Side-chain swaps in a minibinder against a Streptomyces primase/polymerase protein

The target was a DNA primase/polymerase bifunctional N-terminal domain-containing protein from Streptomyces, possibly just one domain of it.

Target sequence: MMSDPERGPGPQPPRWMPTGDESDLRPVGEWWDVIRTVEVIGLRAIDLLEEAGCQVGPVILHPESLEPRLYFLVPAGASSNWNEPDTVALGRTCHIVVPPITKTSPPGLHWRKPPSAPRVLSEREPLRRAIAKARRERRGRSPGSSRNGFH

Starting binder: PPPPPPGYSPAERRRRRIVRRMIAVLRRLVRRAKKAKKSEIEDIIIKAVASVESAKPYMNEEEKDIAADLLEELAALA

Predicted starting complex, target first:
Amino acid sequence: MMSDPERGPGPQPPRWMPTGDESDLRPVGEWWDVIRTVEVIGLRAIDLLEEAGCQVGPVILHPESLEPRLYFLVPAGASSNWNEPDTVALGRTCHIVVPPITKTSPPGLHWRKPPSAPRVLSEREPLRRAIAKARRERRGRSPGSSRNGFH
Amino acid sequence: PPPPPPGYSPAERRRRRIVRRMIAVLRRLVRRAKKAKKSEIEDIIIKAVASVESAKPYMNEEEKDIAADLLEELAALA
């Protein structure tokens, strides 16, 4: 605690991370694939993964005014045969903008979950199950439900 | 393509580079779609739209129009 008796290599940003303080375009499919969700579903999926003790990889928040999106970084190849409704799976041929490691708040694209060493990504099947469960929960809470008035 | 004028900030140079690269990606997707089976085109469109959406905050109105024209070209192949 007062001293660090052993030092390993310090955390280093991933090689795909933009340098400096600016975002940059990165190919999908080289280091990771992407699963995109609407924000409300993706935020709930993060909670479900954490409650289950699953590691959550990097997540980019794109705060569009109409419908914000979360971009989950998953292992390269994981987008193949992805078929979860109301998500978009991105792999080779796609590109996305990646914010710099220091951009963790609005405005604009930023890390909702920053990358961590040692290169942890969200695993495909736990993420798919968490998204599916989040979607089921949302269907049970239809917009305009008067649950608020129950009290 | 001409060099950027003197006085472009590093942020403006980066913005322009992001947009130029995204437009090049879209042009490649259009070429791929012209060779694809009809059953594959909807997936290409969905992926192109998602890619463009990540870059929209960096686009000015002219650049958004160029991207929209490319997406319309994809849609016409469907």

All structures and binding effects here were computed, and only experiments could confirm them.

The first mutant changed the binder's Arg21 to Lys and Val25 to Ala, both in helix 1. Arg21 had formed a salt bridge with target Asp24 and rested on Leu25, near the like-charged Arg26, while Val25 touched target His95. Computed binding went up. Both new residues kept the same partners, so the contacts did not explain the gain. This mutant became the template, the best design so far, on which further swaps were made.

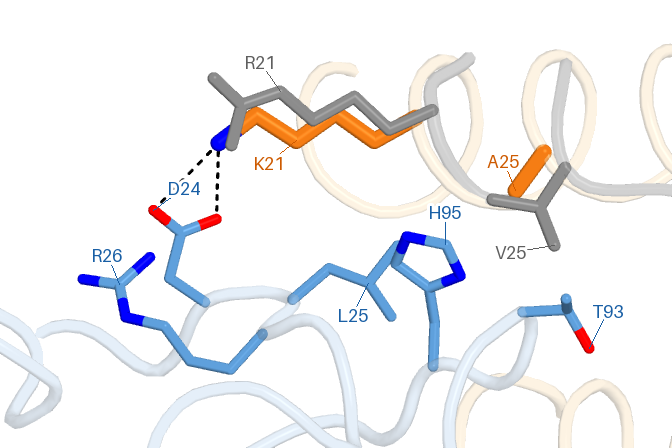
Arg21 to Lys and Val25 to Ala by target Asp24, Leu25 and His95, with old side chains gray, new ones orange and target residues blue. Here and below, any dashes link polar atoms that lie close in one sampled model; a bond that most other predictions lack is treated as absent in the text.

Next, Lys21 went back to Arg, and Glu53 in helix 2, which paired with target Arg36, became Asp. The combination was predicted to be neutral, and the template stayed. Both salt bridges survived, probably because the charges were conserved, and Arg21 added a hydrogen bond to the backbone of target Leu25.

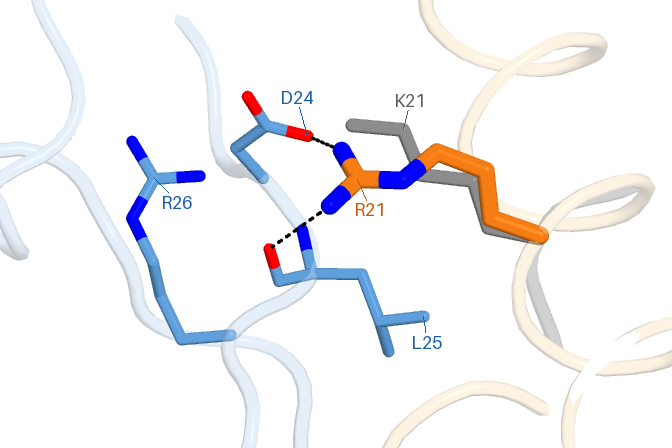
Lys21 to Arg, with target Asp24, Leu25 and Arg26.

Lys21 to Arg was also combined with Met59 to Leu, at a loop position with no lasting target contact. This mutant was predicted to bind much more weakly. Arg21 lost target Asp24 and only grazed Leu25. Since arginine had just been tolerated there, Leu59 may have acted indirectly, though it was never tested alone.

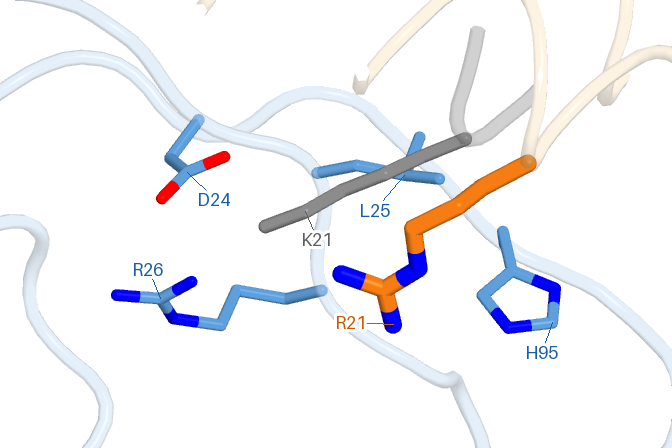
Lys21 to Arg, with target Asp24, Leu25, Arg26 and His95.

Another mutant took Lys21 to Thr and Glu53 to Arg, replacing the partners of target Asp24 and Arg36. The predicted effect was strongly negative, and the binder could not be placed reliably. Threonine cannot form a salt bridge, and Arg53 would face another arginine, so either swap could have been responsible.

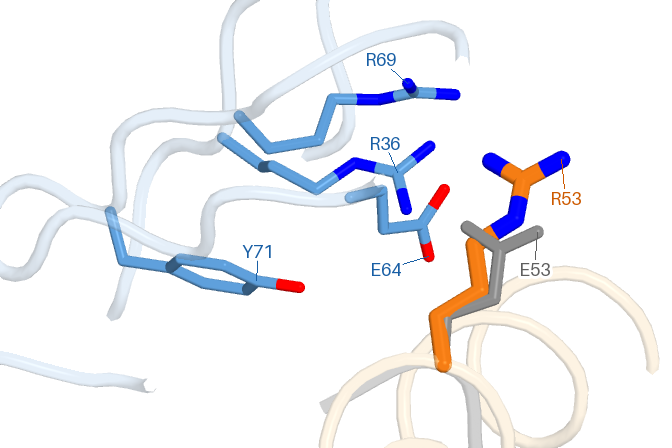
Glu53 to Arg, with the mutant laid onto the earlier pose near target Arg36, Glu64, Arg69 and Tyr71.

In helix 2, Ala50 to Tyr came with Pro57 to Val. The alanine had sat against target Leu90, and the proline against His62. Computed binding went down. Tyr50 lay on target Arg36 and Val88 instead, Val57 met Glu64, and the binder's Lys47 left Leu90. The bulky ring may not have fitted where a methyl group had, but the valine could also have contributed.

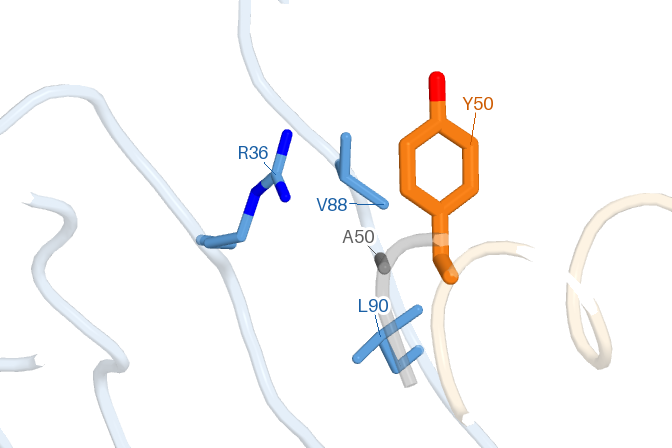
Ala50 to Tyr, with target Arg36, Val88 and Leu90.

Then Lys21, the partner of target Asp24, became Arg, while Ala25, lying against target His95, became Ser. The pair was predicted to be highly deleterious. Arg21 kept the salt bridge and Ser25 hydrogen-bonded to His95, but the binder's Ile18 and Met22 lost touch with target Ser23 and Leu25, respectively. Perhaps a polar group at position 25 unsettled the neighboring packing.

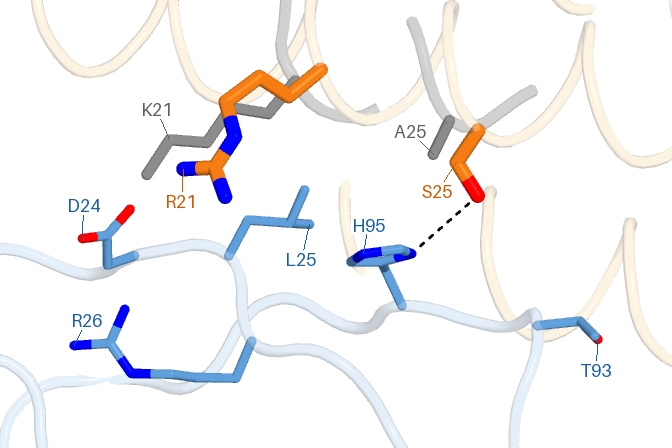
Lys21 to Arg and Ala25 to Ser, with target Asp24, Leu25 and His95.

Arg17 to Tyr in helix 1 was paired with Ala55 to Met in helix 2. Arg17 had engaged target Asp24 and the Ser23 backbone, while Ala55 just brushed target Val97. Computed binding fell sharply, and no dependable docking emerged. Lost charge pairing or crowding by methionine could have been the cause.

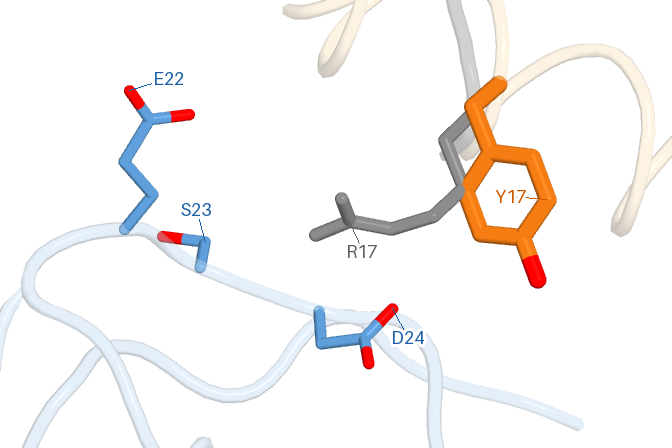
Arg17 to Tyr, with target Glu22, Ser23 and Asp24.

Arg32, a helix 1 residue leaning on target Thr93, was changed to Tyr. Predicted binding was about the same, so the template was kept. Tyr32 found no stable partner, and the binder's Arg14 lost its salt bridge to target Glu22. Neither contact appeared essential.

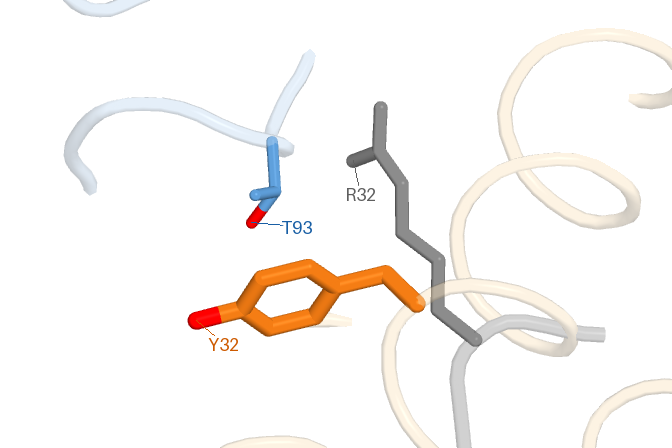
Arg32 to Tyr, with target Thr93.

A single swap, Arg17 to Asn, revisited the residue that reached target Ser23 and Asp24. It was predicted to be neutral and was not adopted. Asn17 made no persistent target contact, so the arginine seemed dispensable, perhaps because Lys21 also served Asp24. The earlier drop therefore more likely reflected the bulk of Tyr17 or Met55 than the missing charge.

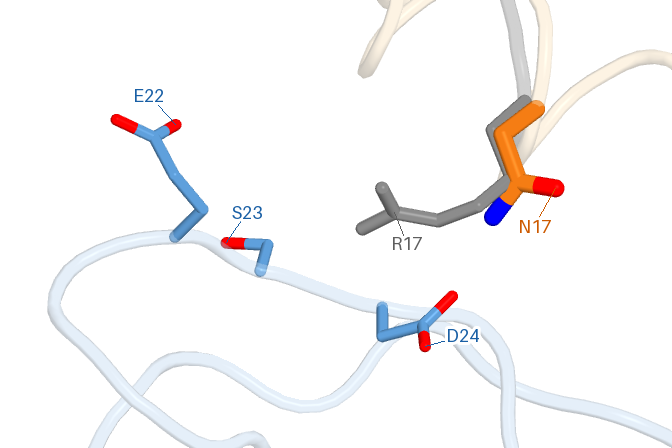
Arg17 to Asn, with target Glu22, Ser23 and Asp24.

Pro10 to Ala in helix 1 and Ala48 to Val in helix 2 altered residues that had no regular contact with the target. The predicted effect was negative. The replacements made none either, although the binder's Lys47 left target Cys94 and Ala50 gained Arg36. Valine suits helices less well than alanine, but the contacts gave no clear explanation.

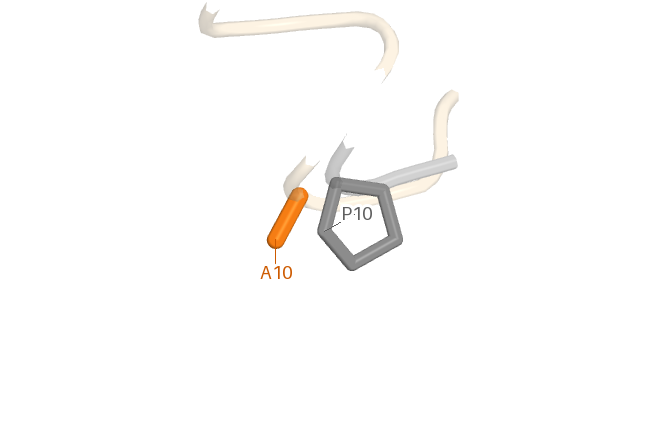
Pro10 to Ala, with no target residue near enough to draw.

The following mutant changed Tyr58 to Trp and Glu63 to Asp. Tyr58, in helix 2, had covered target Val97 and Leu109, whereas Glu63, in helix 3, had no steady partner on the target. It was predicted to bind more tightly and became the template. Trp58 kept both hydrophobic contacts and also reached target Ser23, and the binder's Leu29 met Thr93. The larger ring plausibly covered the nonpolar patch better, though a contribution from Asp63 could not be excluded.

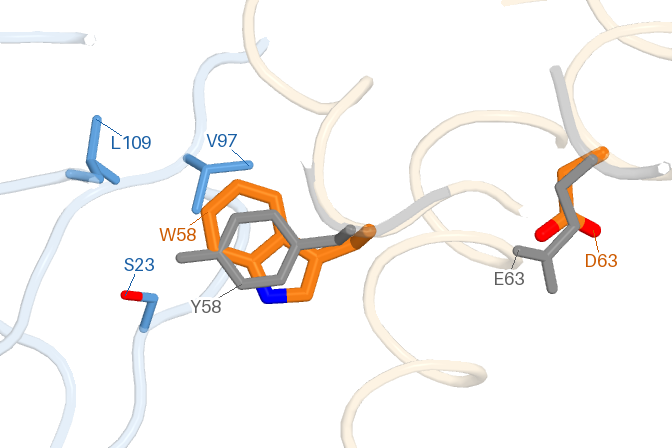
Tyr58 to Trp and Glu63 to Asp, with target Ser23, Val97 and Leu109.

On this template, Arg14 in helix 1 became Tyr and Lys21 became Leu. They had formed salt bridges with target Glu22 and Asp24, respectively. Computed binding dropped steeply. Tyr14 hydrogen-bonded to target Asp24 and the Ser23 backbone, but Leu21 scarcely reached Leu25. The new bonds apparently did not make up for removing both positive charges beside this acidic stretch.

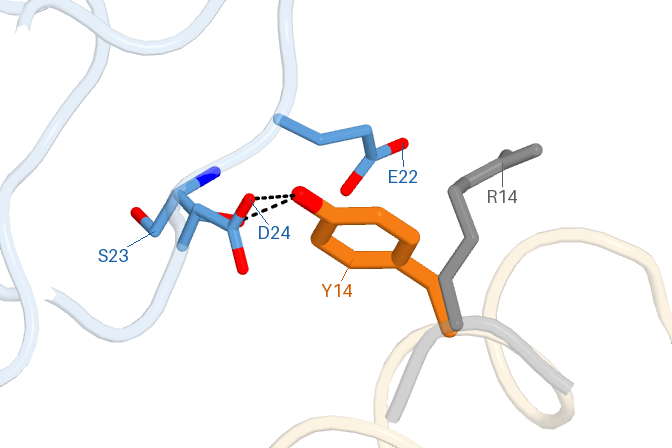
Arg14 to Tyr, with target Glu22, Ser23 and Asp24.

Ser51 to Arg and Ala55 to Leu were tried together in helix 2. Ser51 had hydrogen-bonded to the backbone of target His95, and Ala55 lay at the edge of Val97. The swaps were predicted to be deleterious. The binder docked differently, with neither new residue holding on to the target. Long side chains may have kept the helix from approaching that strand closely.

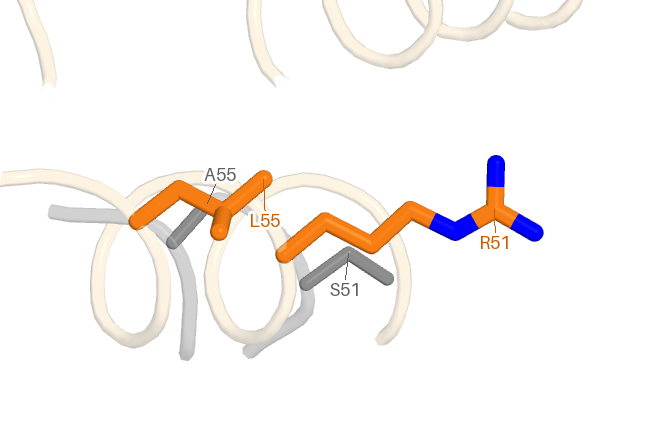
Ser51 to Arg and Ala55 to Leu, with the old binder laid onto the new pose and no target residue near enough to draw.

Met22 to Leu in helix 1 accompanied Glu53 to Gln. Met22 had nestled against target Leu25 and His95, while Glu53 paired with Arg36 and Arg69 and bonded through its backbone to His62. Much weaker binding was predicted, in a changed orientation. Leu22 had no lasting target contact, and Gln53 hydrogen-bonded to His95 instead. Losing the negative charge may have released the helix, although the leucine's share was unknown.

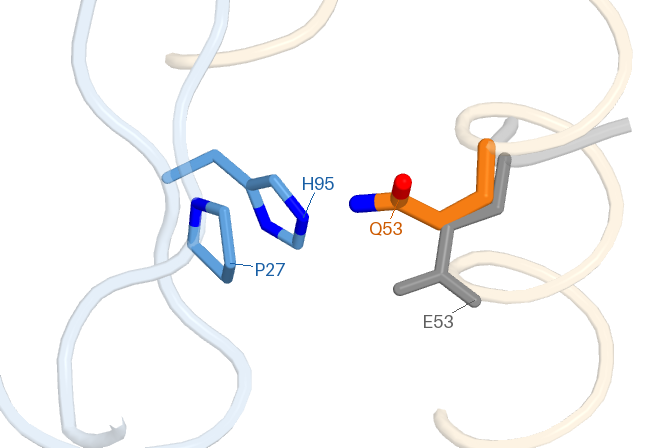
Glu53 to Gln, with the old binder laid onto the new pose near target Pro27 and His95.

Arg14, the salt-bridge partner of target Glu22, was then changed to Glu on its own. The predicted effect was positive, and this mutant became the template. Glu14 lay against target Glu22 and Ser23 and hydrogen-bonded to the Ser23 backbone. The binder's Arg17 took over the Glu22 salt bridge and added contacts with Ser23 and Asp24. Glutamate sits one turn from Arg17 and may have helped position it, outweighing repulsion from Glu22.

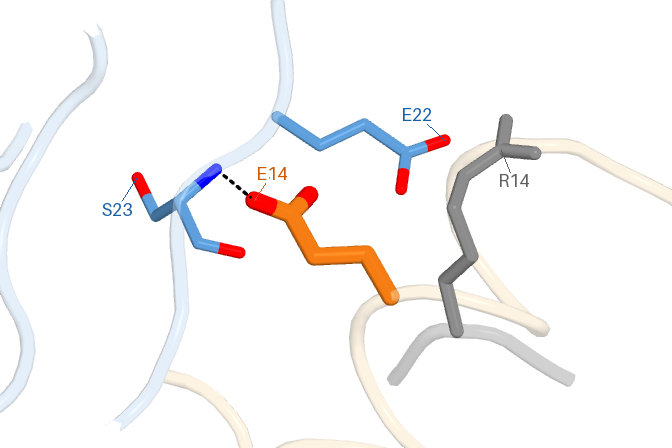
Arg14 to Glu, with target Glu22 and Ser23.

Lys47 to Pro and Ala50 to Asp came next. Both helix 2 residues had rested on target Leu90, and Lys47 on Cys94 too. Computed binding went far down, leaving no trustworthy model of the complex. Proline could have distorted the helix, and aspartate put a charge against a nonpolar side chain.

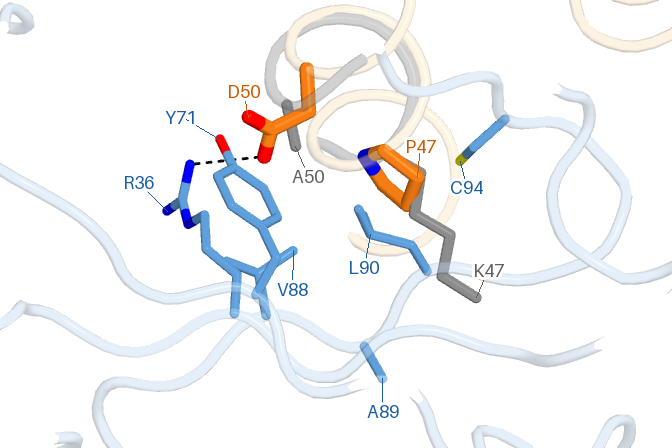
Lys47 to Pro and Ala50 to Asp, with target Arg36, Leu90 and Cys94 among the residues drawn.

Ala50 to Asp was also tested alone, again replacing the methyl group on target Leu90. It was predicted to be severely deleterious, even without the proline. Asp50 still touched Leu90 and formed salt bridges with target Arg36 and Arg69, but the binder's Glu53 lost Arg36. The new acid probably competed with Glu53 and was costly to bury beside leucine.

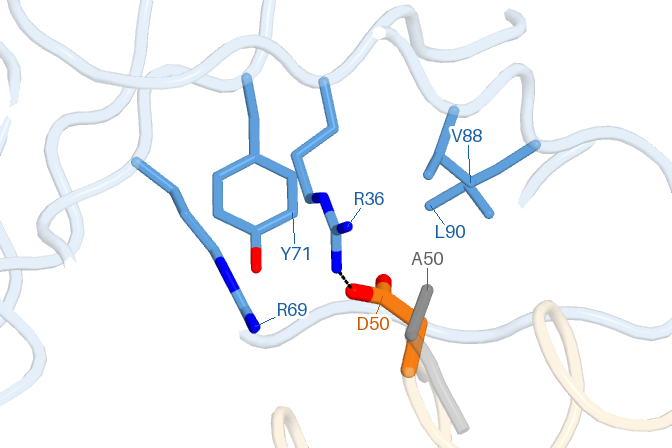
Ala50 to Asp, with target Arg36, Arg69, Tyr71, Val88 and Leu90.

The best design overall was the Arg14 to Glu mutant, which also carried Arg21 to Lys, Val25 to Ala, Tyr58 to Trp and Glu63 to Asp. It was predicted to bind far more tightly than the starting binder, with a confidently modelled interface.

Final binder: PPPPPPGYSPAERERRRIVRKMIAALRRLVRRAKKAKKSEIEDIIIKAVASVESAKPWMNEEDKDIAADLLEELAALA

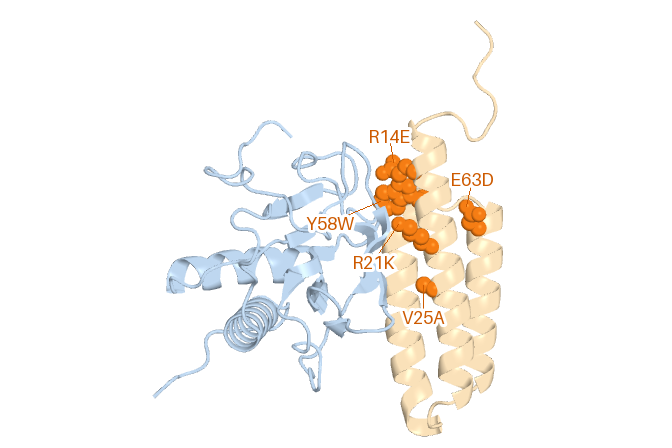
The final complex, with the target pale blue, the binder pale orange and side chains that differ from the start as orange spheres.

Taken together, the predictions favored two binder helices carrying the interface. On helix 1, they favored Glu14 at the target's Ser23 backbone and positive Lys21 at Asp24, with Arg17 as a supporting partner. Nonpolar Ile18, Met22 and Ala25 lay along target Val97, Leu25 and His95. On helix 2, they favored small Ala50 against target Leu90, Ser51 and Ser54 bonding to the His95 and Val97 backbone, an acid at position 53 facing Arg36 and Arg69, and a large aromatic, Trp58, over Val97 and Leu109.

The clearest thing to avoid was aspartate at binder position 50. Less certainly, because these swaps came in pairs, the predictions disfavored bulk at positions 50, 51 and 55, serine at 25, and loss of the charge at 21 or 53. New hydrogen bonds and salt bridges often accompanied weaker computed binding, so the predictions favored preserving the close fit over simply adding contacts.